# Editing a minibinder against shikimate kinase

The target, shikimate kinase from Acidimicrobiales: MKENIVLTGFMGTGKSVVGRKLSDLLHMDFLDTDEEIEKQHGPIEEIFRIHGEQFFRECEKEISQRLSNYANTVIATGGGLMINKQNADLLSSSGRVFCLNASLEEIINRLDRSEGISVRPLLHSEDKLSTMKALLEERKMYYEKFEQVLTDGKSATVVAEEIYNRINNDDI

The starting design, a 70-residue minibinder: MSEEERERVLREAREDFERVMREARERGLSFDPEEYISALRELLRGASTLEEAERLAREIFRLFLRLVFG

Backbone model:
Amino acid sequence: MKENIVLTGFMGTGKSVVGRKLSDLLHMDFLDTDEEIEKQHGPIEEIFRIHGEQFFRECEKEISQRLSNYANTVIATGGGLMINKQNADLLSSSGRVFCLNASLEEIINRLDRSEGISVRPLLHSEDKLSTMKALLEERKMYYEKFEQVLTDGKSATVVAEEIYNRINNDDI
Amino acid sequence: MSEEERERVLREAREDFERVMREARERGLSFDPEEYISALRELLRGASTLEEAERLAREIFRLFLRLVFG
Repeated sequence: MKENIVLTGFMGTGKSVVGRKLSDLLHMDFLDTDEEIEKQHGPIEEIFRIHGEQFFRECEKEISQRLSNYANTVIATGGGLMINKQNADLLSSSGRVFCLNASLEEIINRLDRSEGISVRPLLHSEDKLSTMKALLEERKMYYEKFEQVLTDGKSATVVAEEIYNRINNDDI
Repeated sequence: MSEEERERVLREAREDFERVMREARERGLSFDPEEYISALRELLRGASTLEEAERLAREIFRLFLRLVFG
């Protein structure tokens, strides 16, 4: 049974794009946990609007349990999913975990490019930048236990190839 | 798009924002609702239809959720 490959890390680190490219290189299936939740429950913004954060976190628990029984799959996880210990334990038992890492500046730049709407109007005060830094630092302790992949200054293709090479060098 | 429709989109967006921020305040996070609505109002100046305005409101709300909740 081939184990899974799990990508985690803070938002804006490119988990889904890297994951799709990696799944092609490995000839594995690809799933994104946020996309799977949206297939079942509708857009995440509607989930939050109608049901609230706690319901979304329960959706994350359900998908983690289900995907832990998958094999031969590259799983891109939503930014908060692996912070929950039970989710992290379930997915870590299913395969090898890589945490995509990026500086706050790089995360902001990538969000500006990928969303079509600039995040900078929401961040134009120093108080909000400090809040983002604190959130990133708080989450860093939960991510430090996973194998780290630095993404600053690298394309998604380069990042996917680095992960692919690490997997092959460890005698998969 | 009428001014009435634009103001309805802004009012509904404020309600969504404040509902979510009620939960976020429980965890010590705070964003100013006037700054959020001001950003959306600026984006809506480029919207010519109600459908376009509603799409923009959904997109900025999704972006806000990703910033606050990951």

The binder's third helix lay across a site lined by target Met11, Phe48, Val119, Leu122 and Met132 and bordered by the charged Glu45, Arg49, Glu53 and Lys128. Its first and second helices touched the margins, and its C-terminus met target Gly79. All structures here were modeled, and every effect on binding is a prediction drawn from them. Each candidate was compared with its parent, the best design up to that point.

## Candidate 1

The edits were Glu23 to Leu and Arg27 to Tyr, both in helix 1. Glu23 had hydrogen-bonded to the backbone of target Glu53, while Arg27 formed a salt bridge with its side chain.

The predicted effect was negative, and no reliable binding mode emerged. Losing both polar links to target Glu53 may have loosened this edge.

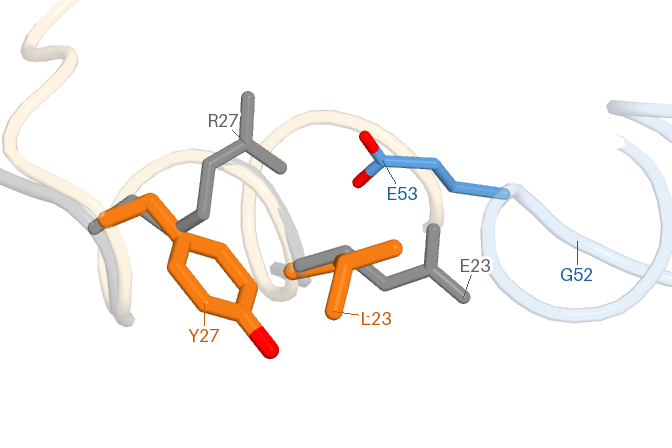
Glu23 to Leu and Arg27 to Tyr, laid onto the parent's pose near target Gly52 and Glu53, with old side chains gray, new ones orange and target residues blue. Throughout, dashed lines are the polar contacts of just the one model drawn; the discussion ignores those that don't recur across predictions.

## Candidate 2

This candidate changed Glu59 to Leu in helix 3 and the terminal Gly70 to Ile. Glu59 had grazed target Ile117, and Gly70 had bonded backbone to backbone with target Gly79.

The predicted effect was neutral, so the parent stayed. Ile70 packed against target Ile44, Phe48 and Phe56 and added backbone hydrogen bonds, but binder Leu43 lost target Ile117. Gains and losses may have canceled.

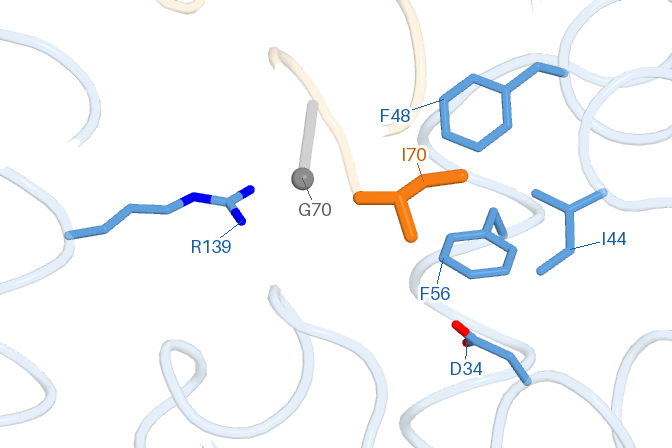
Gly70 to Ile, with target Ile44, Phe48 and Phe56.

## Candidate 3

The edits were Leu29 to Gly, in the loop after helix 1, and Arg62 to Val, in helix 3. Leu29 had rested on target Thr131, and Arg62 had paired with target Glu45.

The calculation disfavored the candidate and could not place it with confidence. Valine cannot form a salt bridge and glycine has no side chain to pack, so either edit could have been responsible.

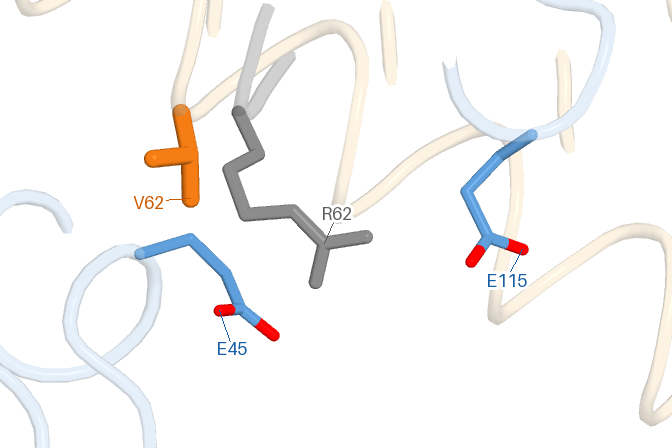
Arg62 to Val, with target Glu45 and Glu115.

## Candidate 4

Helix 3 received Leu63 to Phe and Arg66 to Lys. Leu63 had contacted target Val119 and Leu122, while Arg66 lay against target Met11 and bridged to Glu115.

The predicted effect was positive, and this became the parent. Phe63 kept the leucine's partners and also reached target Met11 and Leu111. Lys66 stayed on Met11 without the salt bridge. Fuller packing of the hydrophobic patch plausibly outweighed that loss.

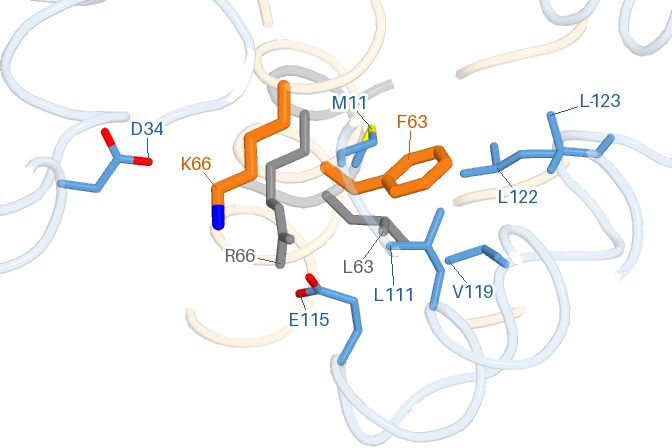
Leu63 to Phe and Arg66 to Lys, with target Met11, Leu111, Glu115, Val119 and Leu122.

## Candidate 5

Next came Asp16 to Trp in helix 1 and Leu67 to Trp in helix 3. Asp16 had formed a salt bridge with target Arg49, and Leu67 had touched target Met11, Met132 and Leu135.

The calculation favored the pair, and both were carried forward. Trp16 lay against target Arg49, while Trp67 extended the leucine's contacts to target Leu104 and Ile107. The indole probably filled a pocket that leucine had left partly empty, although Trp16 may also have contributed.

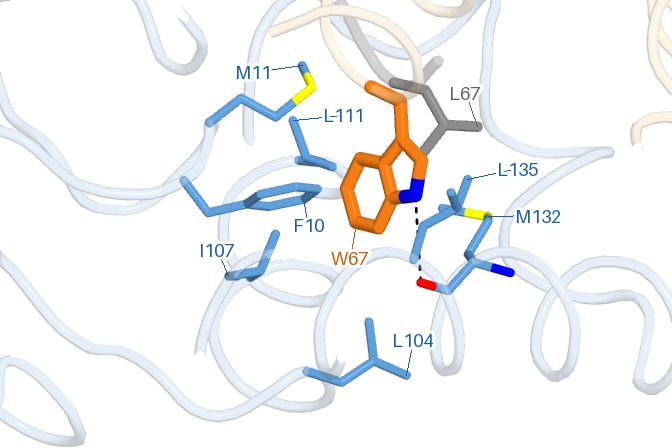
Leu67 to Trp, with target Met11, Leu104, Ile107, Met132 and Leu135.

## Candidate 6

The edits were Phe61 to Tyr and Lys66 to Tyr, both in helix 3. Phe61 had packed against target Glu45 and Arg49. Lys66 touched target Met11 and, in this parent, paired with Asp34.

The predicted effect was strongly negative, with no dependable model of the complex. Tyr66 gave up a positive charge and may have crowded the site, while the hydroxyl of Tyr61 may have lacked a partner.

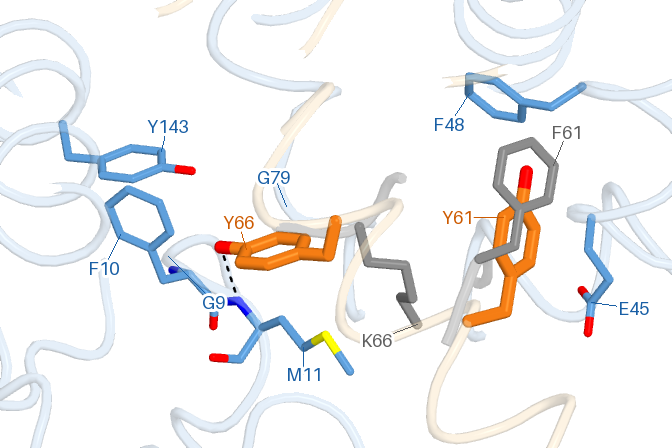
Phe61 to Tyr and Lys66 to Tyr, with target Met11, Glu45, Phe48 and Gly79.

## Candidate 7

This candidate combined Leu29 to Tyr with Phe61 to Leu. The loop leucine had only brushed target Leu135 and Glu138, whereas Phe61 lay against target Glu45 and Arg49.

It was disfavored by the calculation. Tyr29 packed against target Leu135 and hydrogen-bonded to Glu138, but Leu61 held no lasting contact, and binder Glu23 lost its bond to target Glu53. The gain in the loop apparently could not offset these losses.

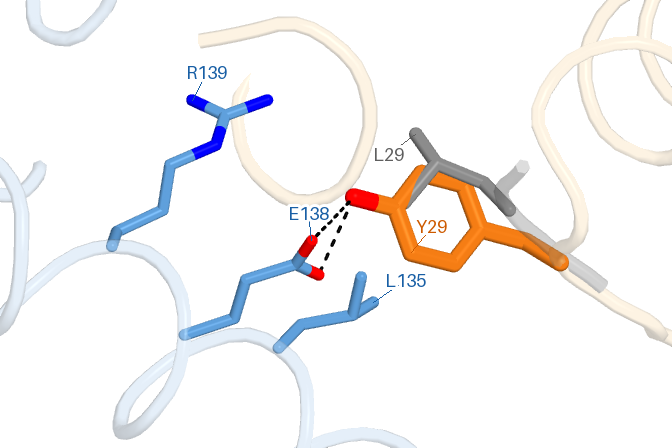
Leu29 to Tyr, with target Leu135, Glu138 and Arg139.

## Candidate 8

The edits were Arg19 to Lys and Val20 to Ala in helix 1, and Ala39 to Asp in helix 2. Arg19 had bonded to the backbone of target Arg49 and Ile50, Val20 had skimmed target Phe48, and Ala39 had touched target Pro121 and Leu122.

The predicted effect was positive, and the edits were kept. Lys19 retained the bond to target Arg49, and Ala20 made no stable contact. Asp39 stayed against target Leu122 and gained a salt bridge with Lys128, a likely but unproven source of the improvement.

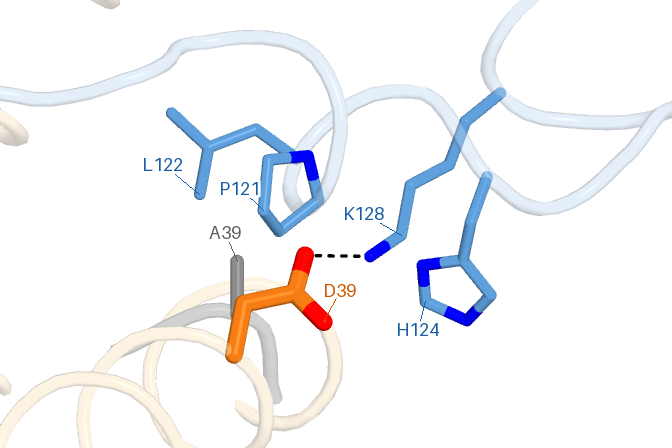
Ala39 to Asp, with target Pro121, Leu122 and Lys128.

## Candidate 9

Helix 3 received Leu65 to Phe and Phe69 to Lys. Leu65 had contacted target Glu45 and Phe48. Phe69 had packed against target Phe48 and Glu53, with its backbone bonded to Arg57 and Arg139.

The calculation disfavored this candidate. Phe65 added target Ile44, and Lys69 reached target Asp34, but the binder shifted and its Glu23 lost the bond to target Glu53. The new contacts seem to have cost it a better overall fit.

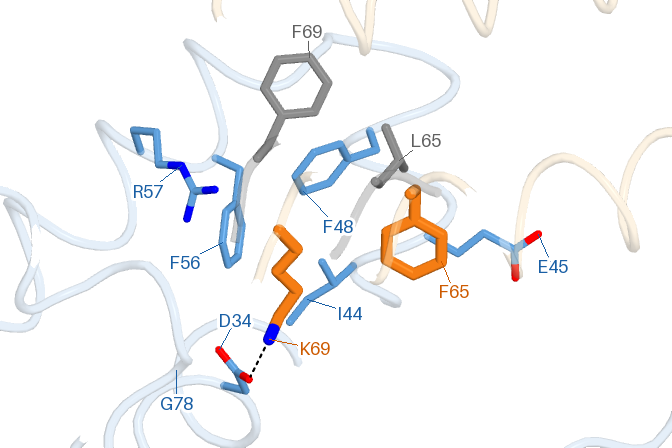
Leu65 to Phe and Phe69 to Lys, with target Asp34, Ile44, Phe48 and Phe56.

## Candidate 10

The edits were Trp16 to Gln and Trp67 to Val. Trp16 had rested on target Arg49. Trp67 had sat among target Phe10, Met11, Leu104, Ile107, Met132 and Leu135, hydrogen-bonding to the Met132 backbone.

A large negative effect was predicted, and the binder's placement became uncertain. Valine probably left the pocket underfilled, consistent with the earlier gain on replacing leucine, though position 16 again changed alongside it.

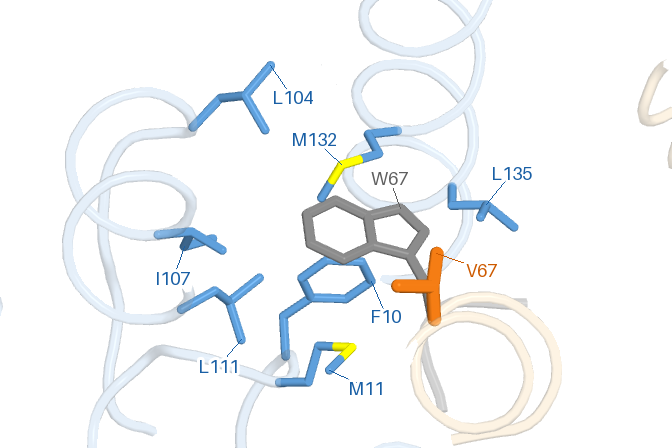
Trp67 to Val, with target Phe10, Met11, Leu104, Ile107 and Met132.

## Candidate 11

This candidate changed Tyr36 to His in helix 2 and Arg62 to Asp in helix 3. Tyr36 had contacted target Met132, and Arg62 had bridged target Glu38 and Glu45.

The calculation strongly disfavored it and settled on no credible arrangement. An aspartate facing these glutamates would be expected to turn attraction into repulsion, and histidine may have packed less well on the methionine.

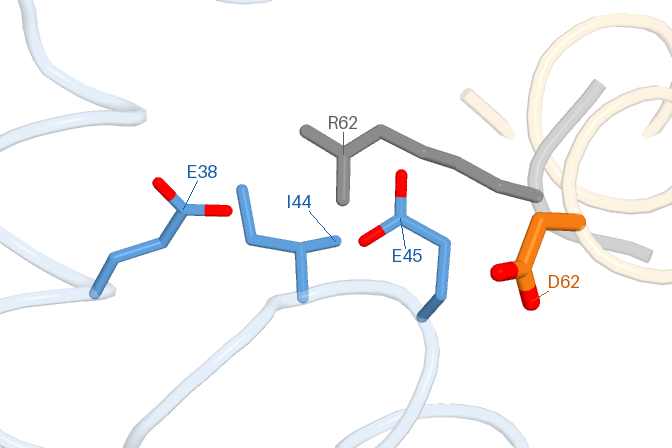
Arg62 to Asp, with target Glu38, Ile44 and Glu45.

## Candidate 12

The edits were Trp16 to Tyr, Asp39 to Tyr and Arg62 to Trp, one in each helix. Trp16 had lain against target Arg49, Asp39 had paired with target Lys128, and Arg62 with target Glu38 and Glu45.

The predicted effect was sharply negative, leaving no trustworthy pose. Aromatic bulk was probably a poor substitute for complementary charges on both flanks of the site.

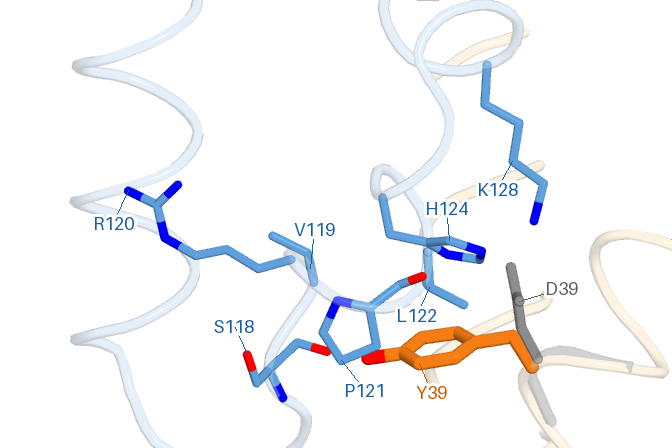
Asp39 to Tyr, laid onto the parent's pose near target Pro121, Leu122 and Lys128.

## Candidate 13

Helix 3 received Leu56 to Met, Phe61 to Asn and Val68 to Asp. Leu56 had contacted target Ile117, Phe61 had met target Glu45, and Val68 had lightly touched target Leu135 and Arg139.

This set was heavily disfavored by the calculation, which yielded no convincing complex. Removing the ring at position 61 and putting a charge beside target Leu135 were both plausible causes.

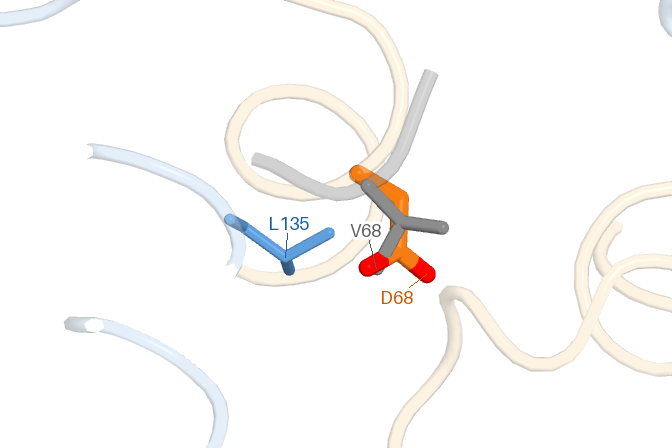
Val68 to Asp, with target Leu135.

## Candidate 14

The edits were Lys19 to Glu, Leu65 to Met and Gly70 to Trp. Lys19 had bonded to the backbone of target Arg49, Leu65 had touched target Glu45 and Phe48, and Gly70 had bonded to the backbone of target Gly79 and Gly80.

The predicted effect was strongly negative, and no clear binding mode remained. Glutamate cannot donate lysine's hydrogen bond, and tryptophan may have overfilled a space that had accommodated isoleucine.

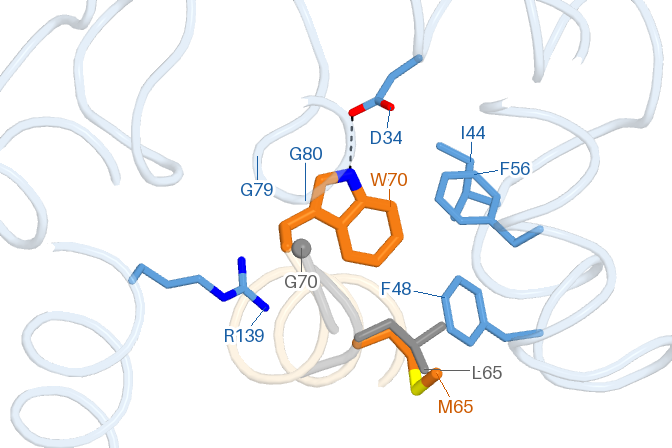
Leu65 to Met and Gly70 to Trp, with target Ile44, Phe48, Phe56, Gly79 and Gly80.

## Candidate 15

This candidate combined Phe31 to Leu, in the loop, with Ile60 to Tyr and Leu65 to Val, in helix 3. Phe31 had contacted target Thr131, Ile60 target Ile117 and Leu122, and Leu65 target Glu45 and Phe48.

The calculation favored it, making it the new parent. Leu31 only grazed target Thr131, Tyr60 kept the isoleucine's partners, and Val65 retained target Phe48. Binder Phe61 now also reached target Phe48 and Arg49. The smaller valine may have let that ring settle, but the contacts did not single out a cause.

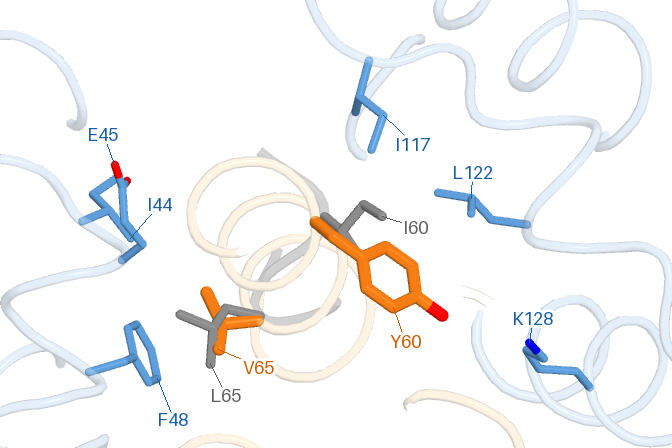
Ile60 to Tyr and Leu65 to Val, with target Glu45, Phe48, Ile117 and Leu122.

## Candidate 16

The edits were Glu35 to Ala and Asp39 to Met in helix 2, and Phe69 to Tyr in helix 3. Glu35 had sat near target Asp127, its backbone bonded to Lys128. Asp39 had touched target Leu122 and paired with Lys128, and Phe69 had contacted target Phe48 and Glu53.

The predicted effect was large and negative. Ala35 kept the backbone bond and Tyr69 kept the ring's contacts, but Met39 touched only target Pro121. The missing salt bridge was the most visible explanation, though the added hydroxyl could also have mattered.

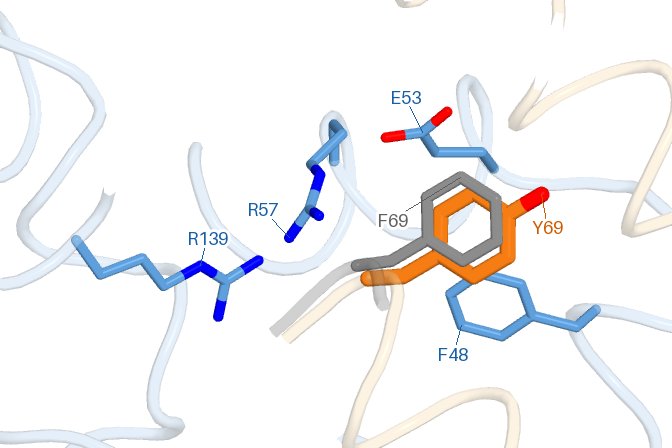
Phe69 to Tyr, with target Phe48, Glu53, Arg57 and Arg139.

## Candidate 17

This candidate changed Leu29 to Val and Phe61 to Glu. Leu29 had rested on target Leu135, and Phe61 on target Glu45, Phe48 and Arg49.

The calculation disfavored it by a wide margin. Val29 made only glancing contacts, Glu61 touched just target Glu45, and binder Trp67 lost target Leu135. Trading a well-packed ring for an acid beside another acid probably accounted for much of the decline.

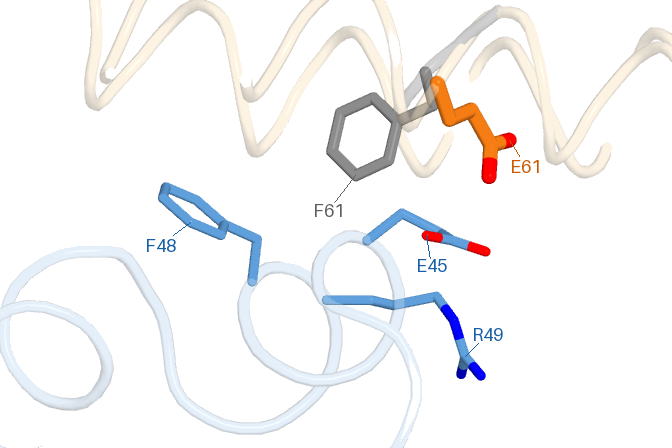
Phe61 to Glu, with target Glu45, Phe48 and Arg49.

## What this target wants from a binder

Candidate 15 was the best overall. It also carried the edits of candidates 4, 5 and 8, had a confidently modeled interface, and was predicted to be far better than the start.

Its sequence: MSEEERERVLREAREWFEKAMREARERGLSLDPEEYISDLRELLRGASTLEEAERLAREYFRFFVKWVFG

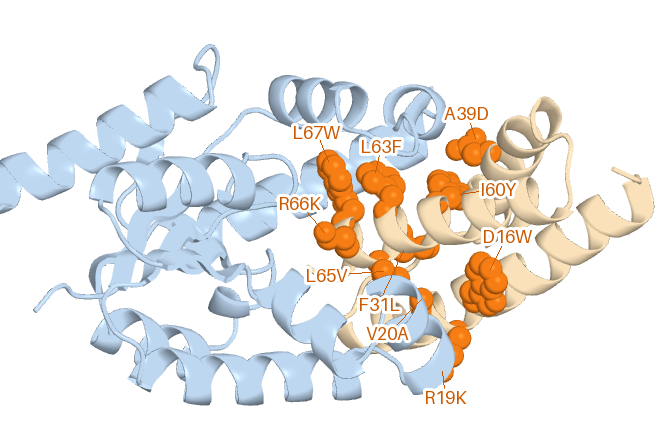
The final complex, with the target pale blue, the binder pale orange and side chains that differ from the start as orange spheres.

Because edits always came in groups, the preferences at single positions remain inferences. The predictions favored an aromatic core on helix 3: Trp67 in the pocket around target Met11, Leu104, Ile107 and Met132, Phe63 against target Met11 and Val119, and Phe61 and Phe69 against target Phe48. The favored design also placed Tyr60 on target Ile117 and Leu122, a compact valine at position 65, and Trp16 on target Arg49.

Around that core, the predictions favored matched charges: binder Arg62 with target Glu38 and Glu45, Lys66 with target Asp34, Asp39 with target Lys128, and Arg27 with target Glu53. Binder Lys19, Glu23 and Gly70 supplied hydrogen bonds to the target's backbone.

The calculation disfavored candidates that shrank Trp67, replaced Phe61 or Phe69, removed or reversed those paired charges, or put tryptophan at the C-terminus. Extra contacts were not enough when the binder shifted or lost its hold elsewhere.